A single arginine stood on a loop at the edge of this binding site, beside a helix face and a stretch rich in glycine and alanine. The target was a STAS/SEC14 domain-containing protein from Cesiribacter, possibly just one domain of it, and the binder was a nanobody. All structures and outcomes here are predictions from a model, and none was checked by experiment.

Target sequence: MISKQAATVRLFEKTYLVLEYDAQEQLLIQNWKGFASSVQFREGIEKSIDVFKQHKVTRLLSNTKDSAVVKKEDTDWAATYAVGKMLQHGLRSMAFIIPTNAFTQMSVKNFSGLAGGALDQQFFDDVDKAIVWLTAK

Starting nanobody: EVQLVESGGGVVQPGGSLRLSCVASRINFDESIMAWYRQTPGNQRDWLATIFNDGRTKYADSVKGRFTVSRDNAKNTVYLQMNSLRPEDTALYYCRDFVTNYWGQGTLVTVSS

Backbone model:
């Protein structure tokens, strides 16, 4: 069944990141856009962790389609510490939207490798396909 | 600072069994997500098994049915029971805490005649 979104709630909105939450699907969507400094990136990730702590979330969609590259040190931190916190609070499945930027693709691959073993994860070129896969889990 | 100490490695014949232990300190062990990896010389560490804070487990296809991960929260310890051991299981075995990304020093398992 293709998921019908009743409504998402926008929980965080900056130029570099919008967080949207679908309570019915227990889904958090991270819409990354453009450049984020280390401080901004970590702020966005910490806010995402807060959503896992405050709401029922089992599914995460990371839309990195239009994201610029992030420092390896920050992606390493996110893939270990942040994913660990999200797993403690119910995360089961994560989908990525393949970024158009080749350097950002390398960052997402590195992230996926570090988070491997703990998480069902998959890559997509299309948000709707990612949501269908996440909600079938 | 987190400390993870593996033990229980040794030399065993093919078909044999070993039980590895990993004792953790200075973490909130009840909420930890613990995993086992192994490494052969010149290769990357291979993920084997994960045990979550709620007791769920997940295994790599290469070890399903032969290896079992378990935890004893009263002892801050995670275990890896390895049965039907094969020569290709010879490796250095590590435990990892996913949240802190700390690793133990490893314990050597040698499977040979």
């Amino acid at each position: 069944m293709i998921s019908k979104q009743a409504a998402t709630v926008r929980l965080f909105e900056k130029t570099y990141l919008v967080l949207e939450y679908d309570a019915q699907e227990q889904l958090l969507i991270q819409n990354w856009k453009g450049f984020a400094s280390s401080v901004q990136f970590r702020e966005g990730i910490e806010k995402s962790i807060d959503v896992f702590k405050q709401h029922k979330v089992t599914r995460l969609l990371s839309n990195t389609k239009d994201s610029a590259v992030v420092k390896k040190e920050d992606t390493d931190w996110a893939a270990t510490y942040a994913v660990g916190k999200m797993l403690q609070h119910g995360l089961r499945s994560m989908a990525f939207i393949i970024p158009t930027n080749a350097f950002t693709q390398m960052s997402v691959k590195n992230f996926s490798g570090l988070a491997g073993g703990a998480l069902d994860q998959q890559f997509f070129d299309d948000v709707d396909k990612a949501i269908v896969w996440l909600t079938a889990k | 600072e987190v400390q993870l100490v593996e033990s229980g490695g040794g030399v065993v014949q093919p078909g044999g069994s070993l039980r590895l232990s990993c004792v953790a300190s200075r973490i909130n062990f009840d909420e930890s997500i613990m995993a086992w990896y192994r490494q052969t010389p010149g290769n990357q560490r291979d993920w084997l098994a994960t045990i979550f804070n709620d007791g769920r487990t997940k295994y790599a296809d290469s070890v399903k049915g032969r290896f079992t991960v378990s935890r004893d929260n009263a002892k801050n310890t995670v275990y890896l029971q390895m049965n039907s051991l094969r020569p290709e299981d010879t490796a250095l075995y590590y435990c990892r805490d996913f949240v802190t990304n700390y690793w133990g020093q490893g314990t050597l398992v040698t499977v040979s005649s």

Residues are numbered sequentially along each chain, not by an antibody scheme. The target's arginine was Arg92. Its helix presented Thr80, Tyr81, Gly84, Lys85, Leu87 and Gln88, and the neighboring stretch ran from Leu114 through a loop containing Gly117, Ala118 and Leu119 to Asp120 on a strand.

In the starting binder, Glu31 and Ile33 of CDR1 met the helix around Gln88. CDR2 spanned the site from Gln88 to Asp120, CDR3 lay between the helix and Leu114, and the framework's Trp47 touched Gly117. This design served as the current lead until a round bettered it.

Round 1 changed the binder's asparagine 101 to phenylalanine, and the modelled interface deteriorated sharply. Asn101, in CDR3, had rested against the target's Thr80. With the aromatic ring there, the binder could not be placed with confidence, so crowding is only a possible explanation.

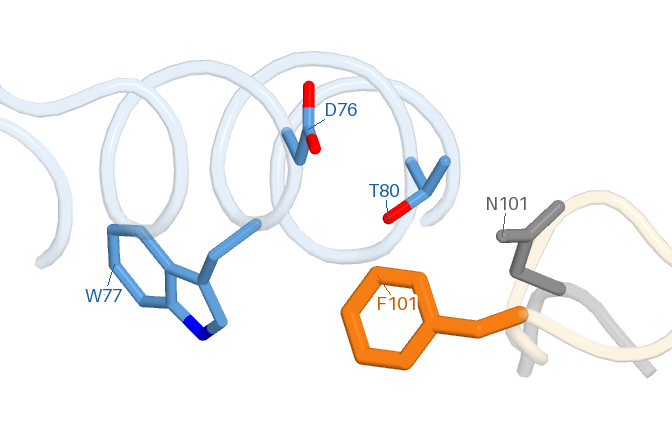
Asparagine 101 to phenylalanine near Asp76, Trp77 and Thr80, with the old side chain gray, the new one orange and target residues blue. In every panel, a dashed line is a polar contact in that particular model; a bond that most other predictions lack is treated as absent in the text.

In round 2, phenylalanine 52 to tyrosine made predicted binding stronger. This CDR2 ring had lain against the target's Leu87 and Ala118. As tyrosine it leaned on Arg92, which the binder's Arg56 stopped touching, and hydrogen-bonded to the backbone of Ala118, while the binder's Phe98 picked up Leu87. An exposed loop backbone offers polar partners that phenylalanine's ring cannot use, which probably favored the hydroxyl. The Tyr52 design became the current lead.

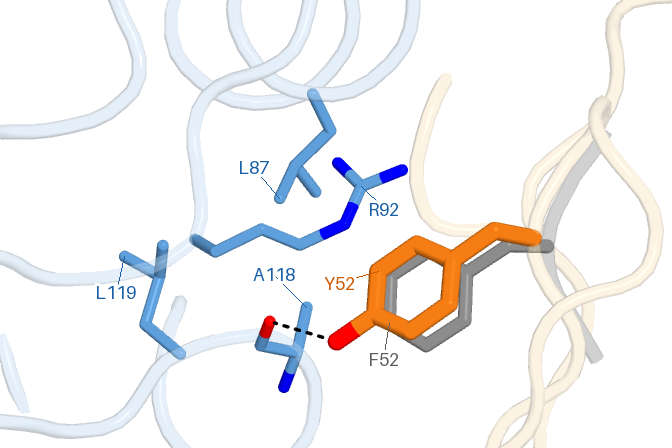
Phenylalanine 52 to tyrosine, with the target's Leu87, Arg92, Ala118 and Leu119.

Asparagine 101 to glycine, in round 3, was computed to be unfavorable. Without a side chain, the position all but lost the target's Thr80. The binder's Phe98 gained Ala115, but its Thr50 lost a hydrogen bond to the Gly117 backbone. Some side chain seemed useful here, although glycine's flexibility may also have loosened CDR3.

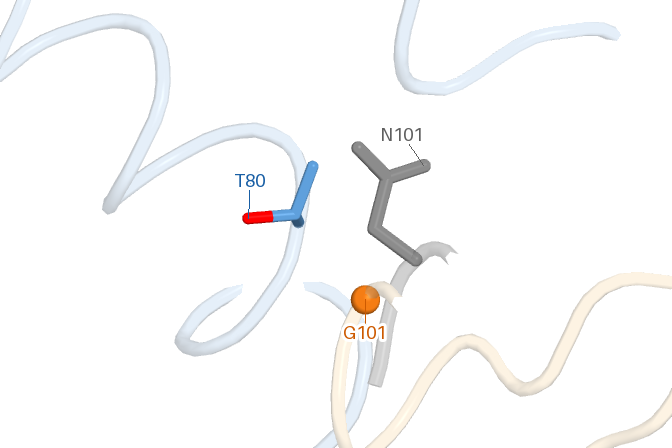
Asparagine 101 to glycine beside the target's Thr80.

Round 4 combined threonine 50 to phenylalanine with lysine 58 to glutamine, and predicted binding was much weaker. In CDR2, Thr50 had bonded to the target's Gly117 backbone, and Lys58 had bonded to the Leu119 backbone and formed a salt bridge with Asp120. No reliable arrangement emerged for the variant. Either the added bulk or the lost charge could have been responsible.

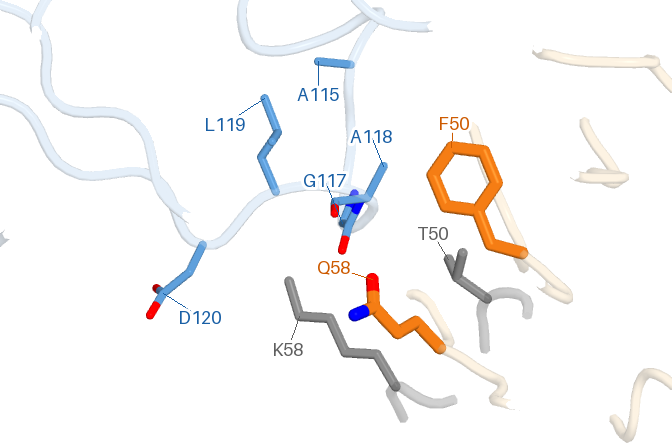
Threonine 50 to phenylalanine and lysine 58 to glutamine, with the target's Ala115 and Gly117 through Asp120.

Round 5 paired arginine 96 to tryptophan with asparagine 101 to tyrosine, and the modelled interface deteriorated greatly. These CDR3 positions had supplied a hydrogen bond to the target's Leu114 backbone and the contact with Thr80, respectively. The new complex was too uncertain to interpret. Since a ring at 101 had already fared badly alone, the result said little about Arg96.

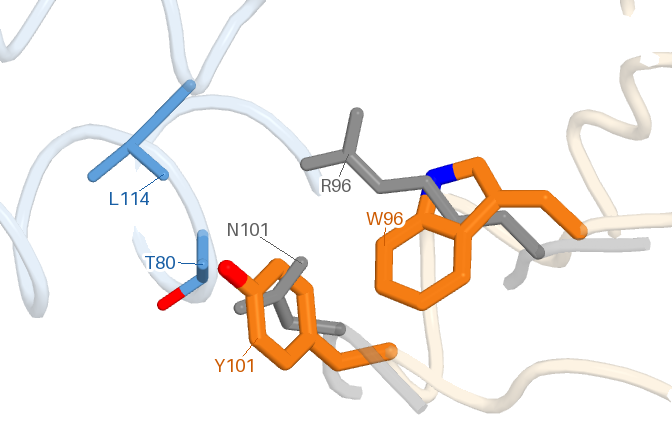
Arginine 96 to tryptophan and asparagine 101 to tyrosine, near the target's Thr80 and Leu114.

Isoleucine 33 to tyrosine, in round 6, was computed to be strongly unfavorable. Ile33 of CDR1 had met the target's Leu87, a natural pairing of aliphatic side chains. Tyrosine left the binder without a dependable position, perhaps because its long, rigid ring did not fit there.

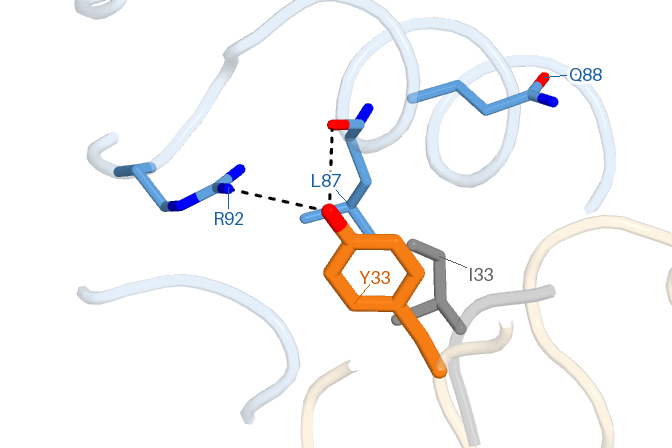
Isoleucine 33 to tyrosine, with the target's Leu87, Gln88 and Arg92.

Round 7 changed tyrosine 52 to glutamine and lysine 58 to arginine, and predicted binding became far weaker. Gln52 only grazed the target's Leu87, Arg92 and Ala118, giving up the tyrosine's packing and hydrogen bond. Arg58 kept the Asp120 salt bridge and bonded to the backbone of Gly117 instead of Leu119. The binder also lost the Asp54 salt bridge to Arg92 and backbone bonds made by Thr50 and Asn53. The missing ring looked the likelier cause, but the replacements were not separated.

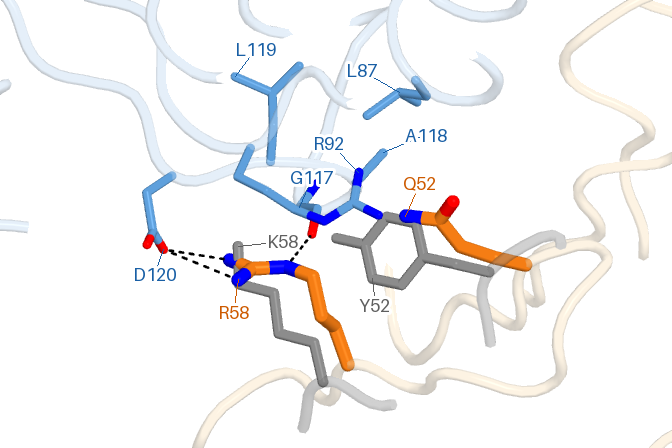
Tyrosine 52 to glutamine and lysine 58 to arginine, with the target's Leu87, Arg92 and Gly117 through Asp120.

With phenylalanine 98 to methionine in round 8, the modelled interface deteriorated. The CDR3 ring had bridged the target's Leu87 and Ala118, whereas methionine touched only Ala118. The binder's Val99 also lost Gly84, and Thr50 its bond to Gly117, suggesting that the replacement disturbed the surrounding fit.

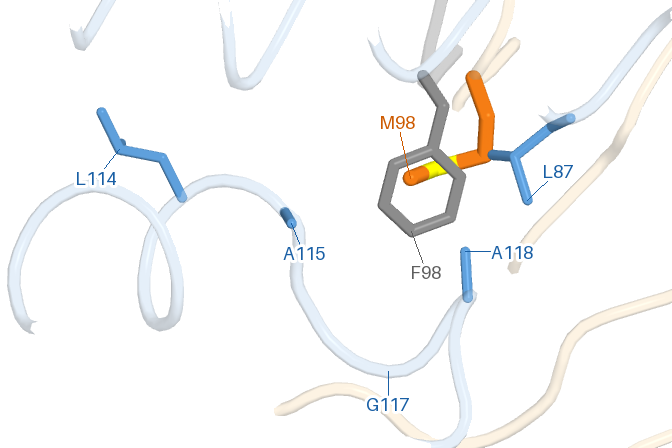
Phenylalanine 98 to methionine, among the target's Leu87, Leu114, Ala115, Gly117 and Ala118.

Round 9 tried isoleucine 33 to aspartate, which was computed to be highly unfavorable. The hydrophobic partner of the target's Leu87 was gone, and the model settled on no trustworthy complex. Burying a carboxylate against leucine would be costly, so taken with round 6, this suggested that both shape and nonpolar character mattered.

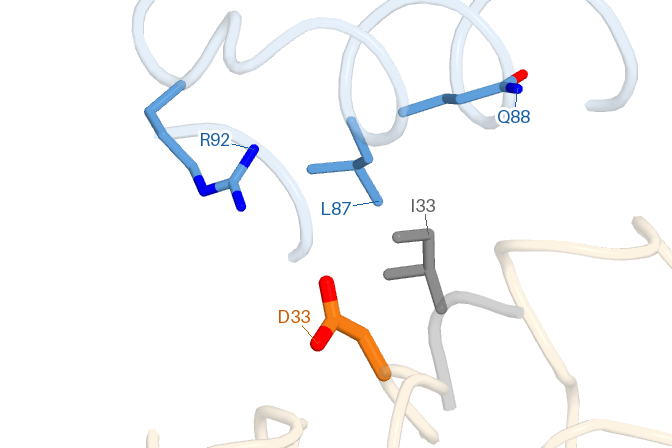
Isoleucine 33 to aspartate, near the target's Leu87, Gln88 and Arg92.

After valine 99 to glutamine in round 10, predicted binding was much weaker. Val99, in CDR3, had sat against the target's Gly84 and Gln88. Glutamine traded that packing for a hydrogen bond to Gln88, while the binder's Tyr52 left Arg92 and its Thr50 and Asn53 lost their backbone bonds. An exposed hydrogen bond competes with water and may have been a poor exchange for nonpolar cover over the helix.

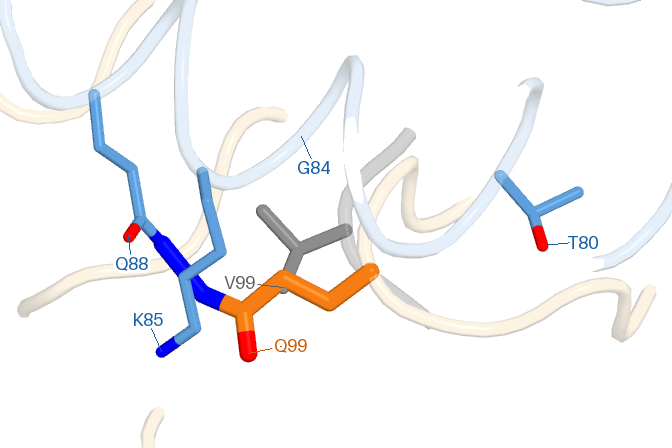
Valine 99 to glutamine, facing the target's Thr80, Gly84, Lys85 and Gln88.

Phenylalanine 98 to leucine, in round 11, made the modelled interface deteriorate severely. Leucine still touched the target's Leu87 and Ala118, though the binder's Thr50 lost Gly117 and Val99 lost Gly84, just as with methionine. The contacts did not explain why leucine fared worse than methionine.

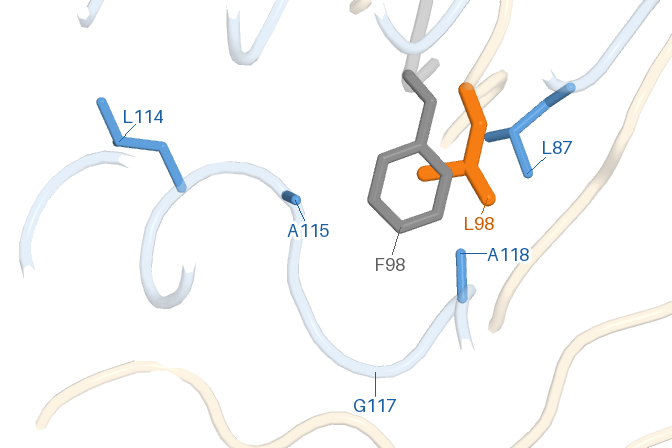
Phenylalanine 98 to leucine, among the target's Leu87, Leu114, Ala115, Gly117 and Ala118.

Round 12 changed valine 99 to methionine, and the modelled interface improved. Methionine kept the target's Gly84 and Gln88 and extended to Tyr81 and Lys85. A glycine leaves a hollow in a helix face, which a long, flexible, nonpolar chain plausibly filled better than short valine or polar glutamine. The binder's Tyr52 shifted from Arg92 to Leu87, Arg56 returned to Arg92, and Ile33 gained Gly84. Thr50 and Asn53 lost their backbone bonds, which were evidently not essential. This design, carrying Tyr52 and Met99, became the current lead.

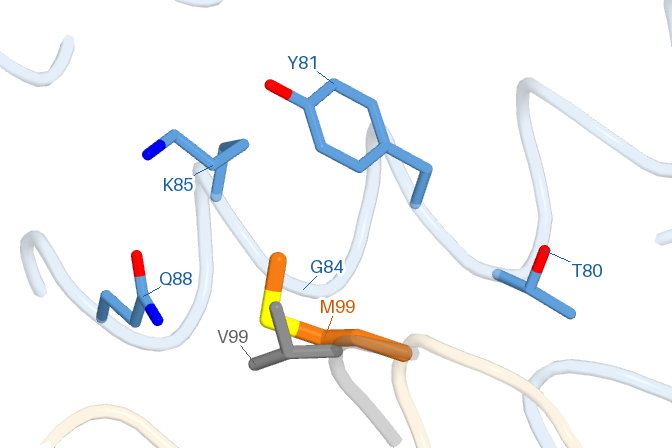
Valine 99 to methionine, with the target's Thr80, Tyr81, Gly84, Lys85 and Gln88.

Round 13 joined glutamate 31 to aspartate with threonine 50 to proline, and the pair was computed to be very unfavorable. Glu31 had used its backbone to bond to the target's Gln88, while Thr50 by now only brushed Gly117 and Ala118. The variant's placement was uncertain. Proline may have distorted the strand leading into CDR2, but neither replacement was tried alone.

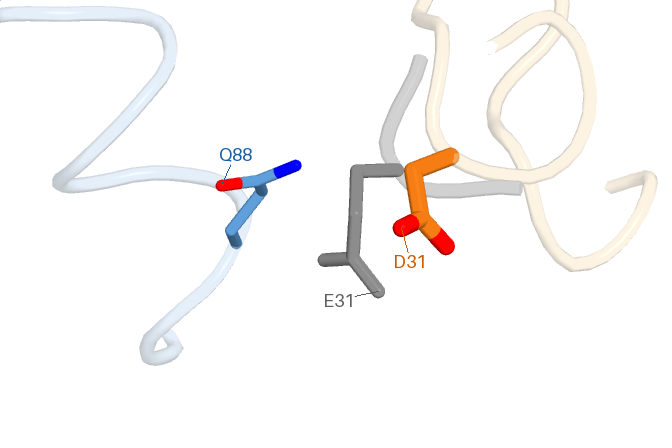
Glutamate 31 to aspartate, with the target's Gln88.

In round 14, arginine 56 to serine together with phenylalanine 98 to aspartate gave stronger predicted binding. Arg56, in CDR2, had pressed against the target's Arg92, positive charge beside positive charge. Serine scarcely reached it, and the binder's Tyr52 moved from Leu87 back onto Arg92 and Ala118. Phe98 had touched Thr80, Val83, Gly84, Leu87, Ala115 and Ala118, packing that aspartate largely abandoned. Relief of repulsion might have outweighed that loss, but without separate variants neither replacement could be credited. Both were carried into the current lead.

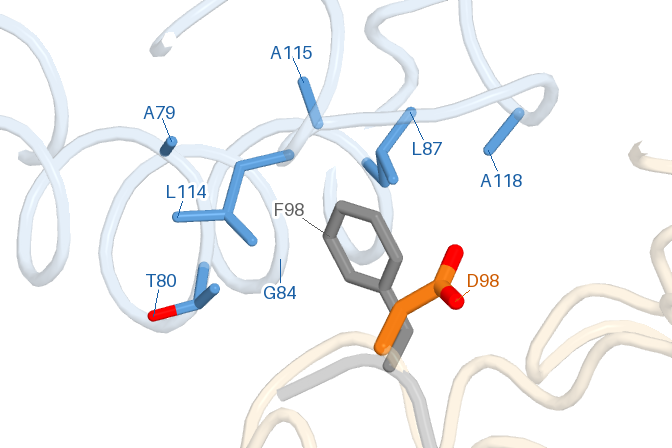
Phenylalanine 98 to aspartate, with the target's Ala79, Thr80, Gly84, Leu87, Leu114, Ala115 and Ala118.

Asparagine 101 to leucine, in round 15, was computed to be strongly unfavorable. Leucine kept the target's Thr80 and added Leu114, but the binder's Met99 lost its packing and backbone hydrogen bond with Tyr81, and Lys58 lost its bond to Leu119. The new contact apparently came at the expense of how the whole binder sat. With the earlier variants, this pointed to a modest polar side chain at 101.

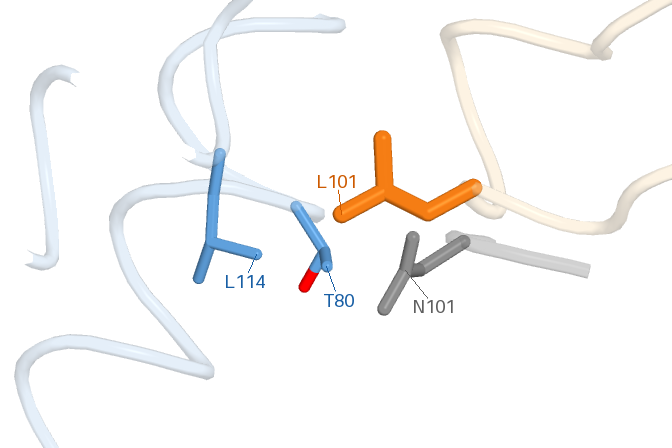
Asparagine 101 to leucine, near the target's Thr80 and Leu114.

Round 16 changed methionine 99 to threonine, and the modelled interface deteriorated markedly. Threonine kept only the target's Gln88, losing Tyr81, Gly84 and Lys85. The binder's framework Tyr37 gained a bond to the Gly117 backbone as Lys58 lost its bond to Leu119. Short and polar, threonine seemed to lack both qualities that suited methionine to this helix.

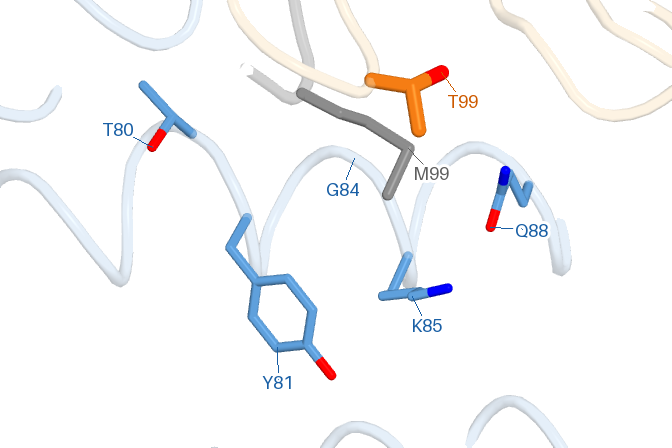
Methionine 99 to threonine, facing the target's Thr80, Tyr81, Gly84, Lys85 and Gln88.

With isoleucine 33 to phenylalanine in round 17, predicted binding was far weaker. The ring kept the target's Leu87 and reached Arg92 and Ala118, but the binder's Tyr52 lost Arg92, and Glu31 and Asn53 lost their hydrogen bonds to Gln88. Phenylalanine appeared to intrude on its neighbors, consistent with tyrosine's result at this position.

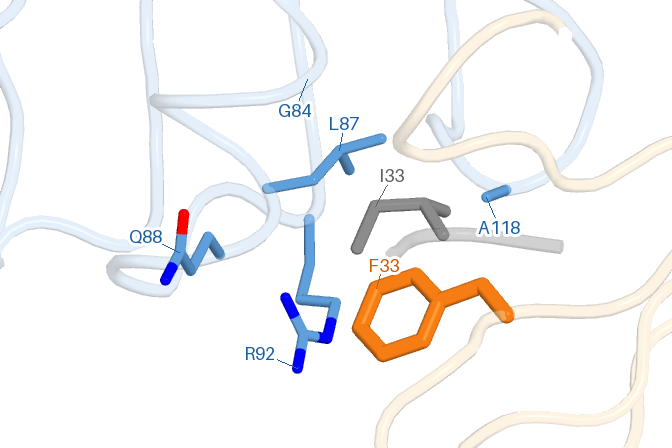
Isoleucine 33 to phenylalanine, with the target's Gly84, Leu87, Gln88, Arg92 and Ala118.

The best design overall came from round 14 and differed from the start by Tyr52, Ser56, Asp98 and Met99. Its interface was modelled with confidence and was computed to be far more favorable than the starting one.

Final nanobody: EVQLVESGGGVVQPGGSLRLSCVASRINFDESIMAWYRQTPGNQRDWLATIYNDGSTKYADSVKGRFTVSRDNAKNTVYLQMNSLRPEDTALYYCRDDMTNYWGQGTLVTVSS

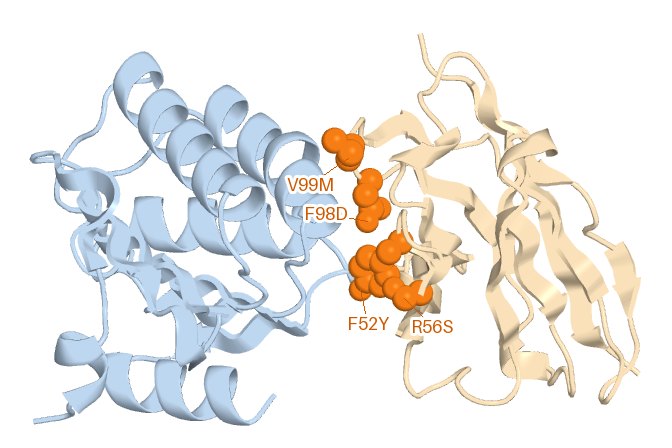
The whole final complex, with the target pale blue, the binder pale orange and side chains that differ from the start as orange spheres.

The predictions favored a binder that covered the helix and hydrogen-bonded to the exposed backbone beside it. That meant a long, flexible, nonpolar methionine at 99 over the target's Gly84, a compact isoleucine at 33 against Leu87, and a modest polar asparagine at 101 by Thr80. At 52 they favored tyrosine, whose ring could rest on Arg92 while it bonded to the Ala118 backbone.

The best model also matched charges, with the binder's Asp54 against Arg92 and Lys58 against Asp120. Its Lys58 and Arg96 bonded to the target's backbone, and Glu31 and Asn53 held Gln88, though none of these residues was tested alone. Serine at 56, which removed a like charge beside Arg92, and aspartate at 98 were supported only as a pair.

The predictions argued against rings or aspartate at 33, glutamine or threonine at 99, methionine or leucine in place of phenylalanine at 98, and glycine or large hydrophobic residues at 101. They tended to disfavor a new contact that cost neighboring residues their hold on the target.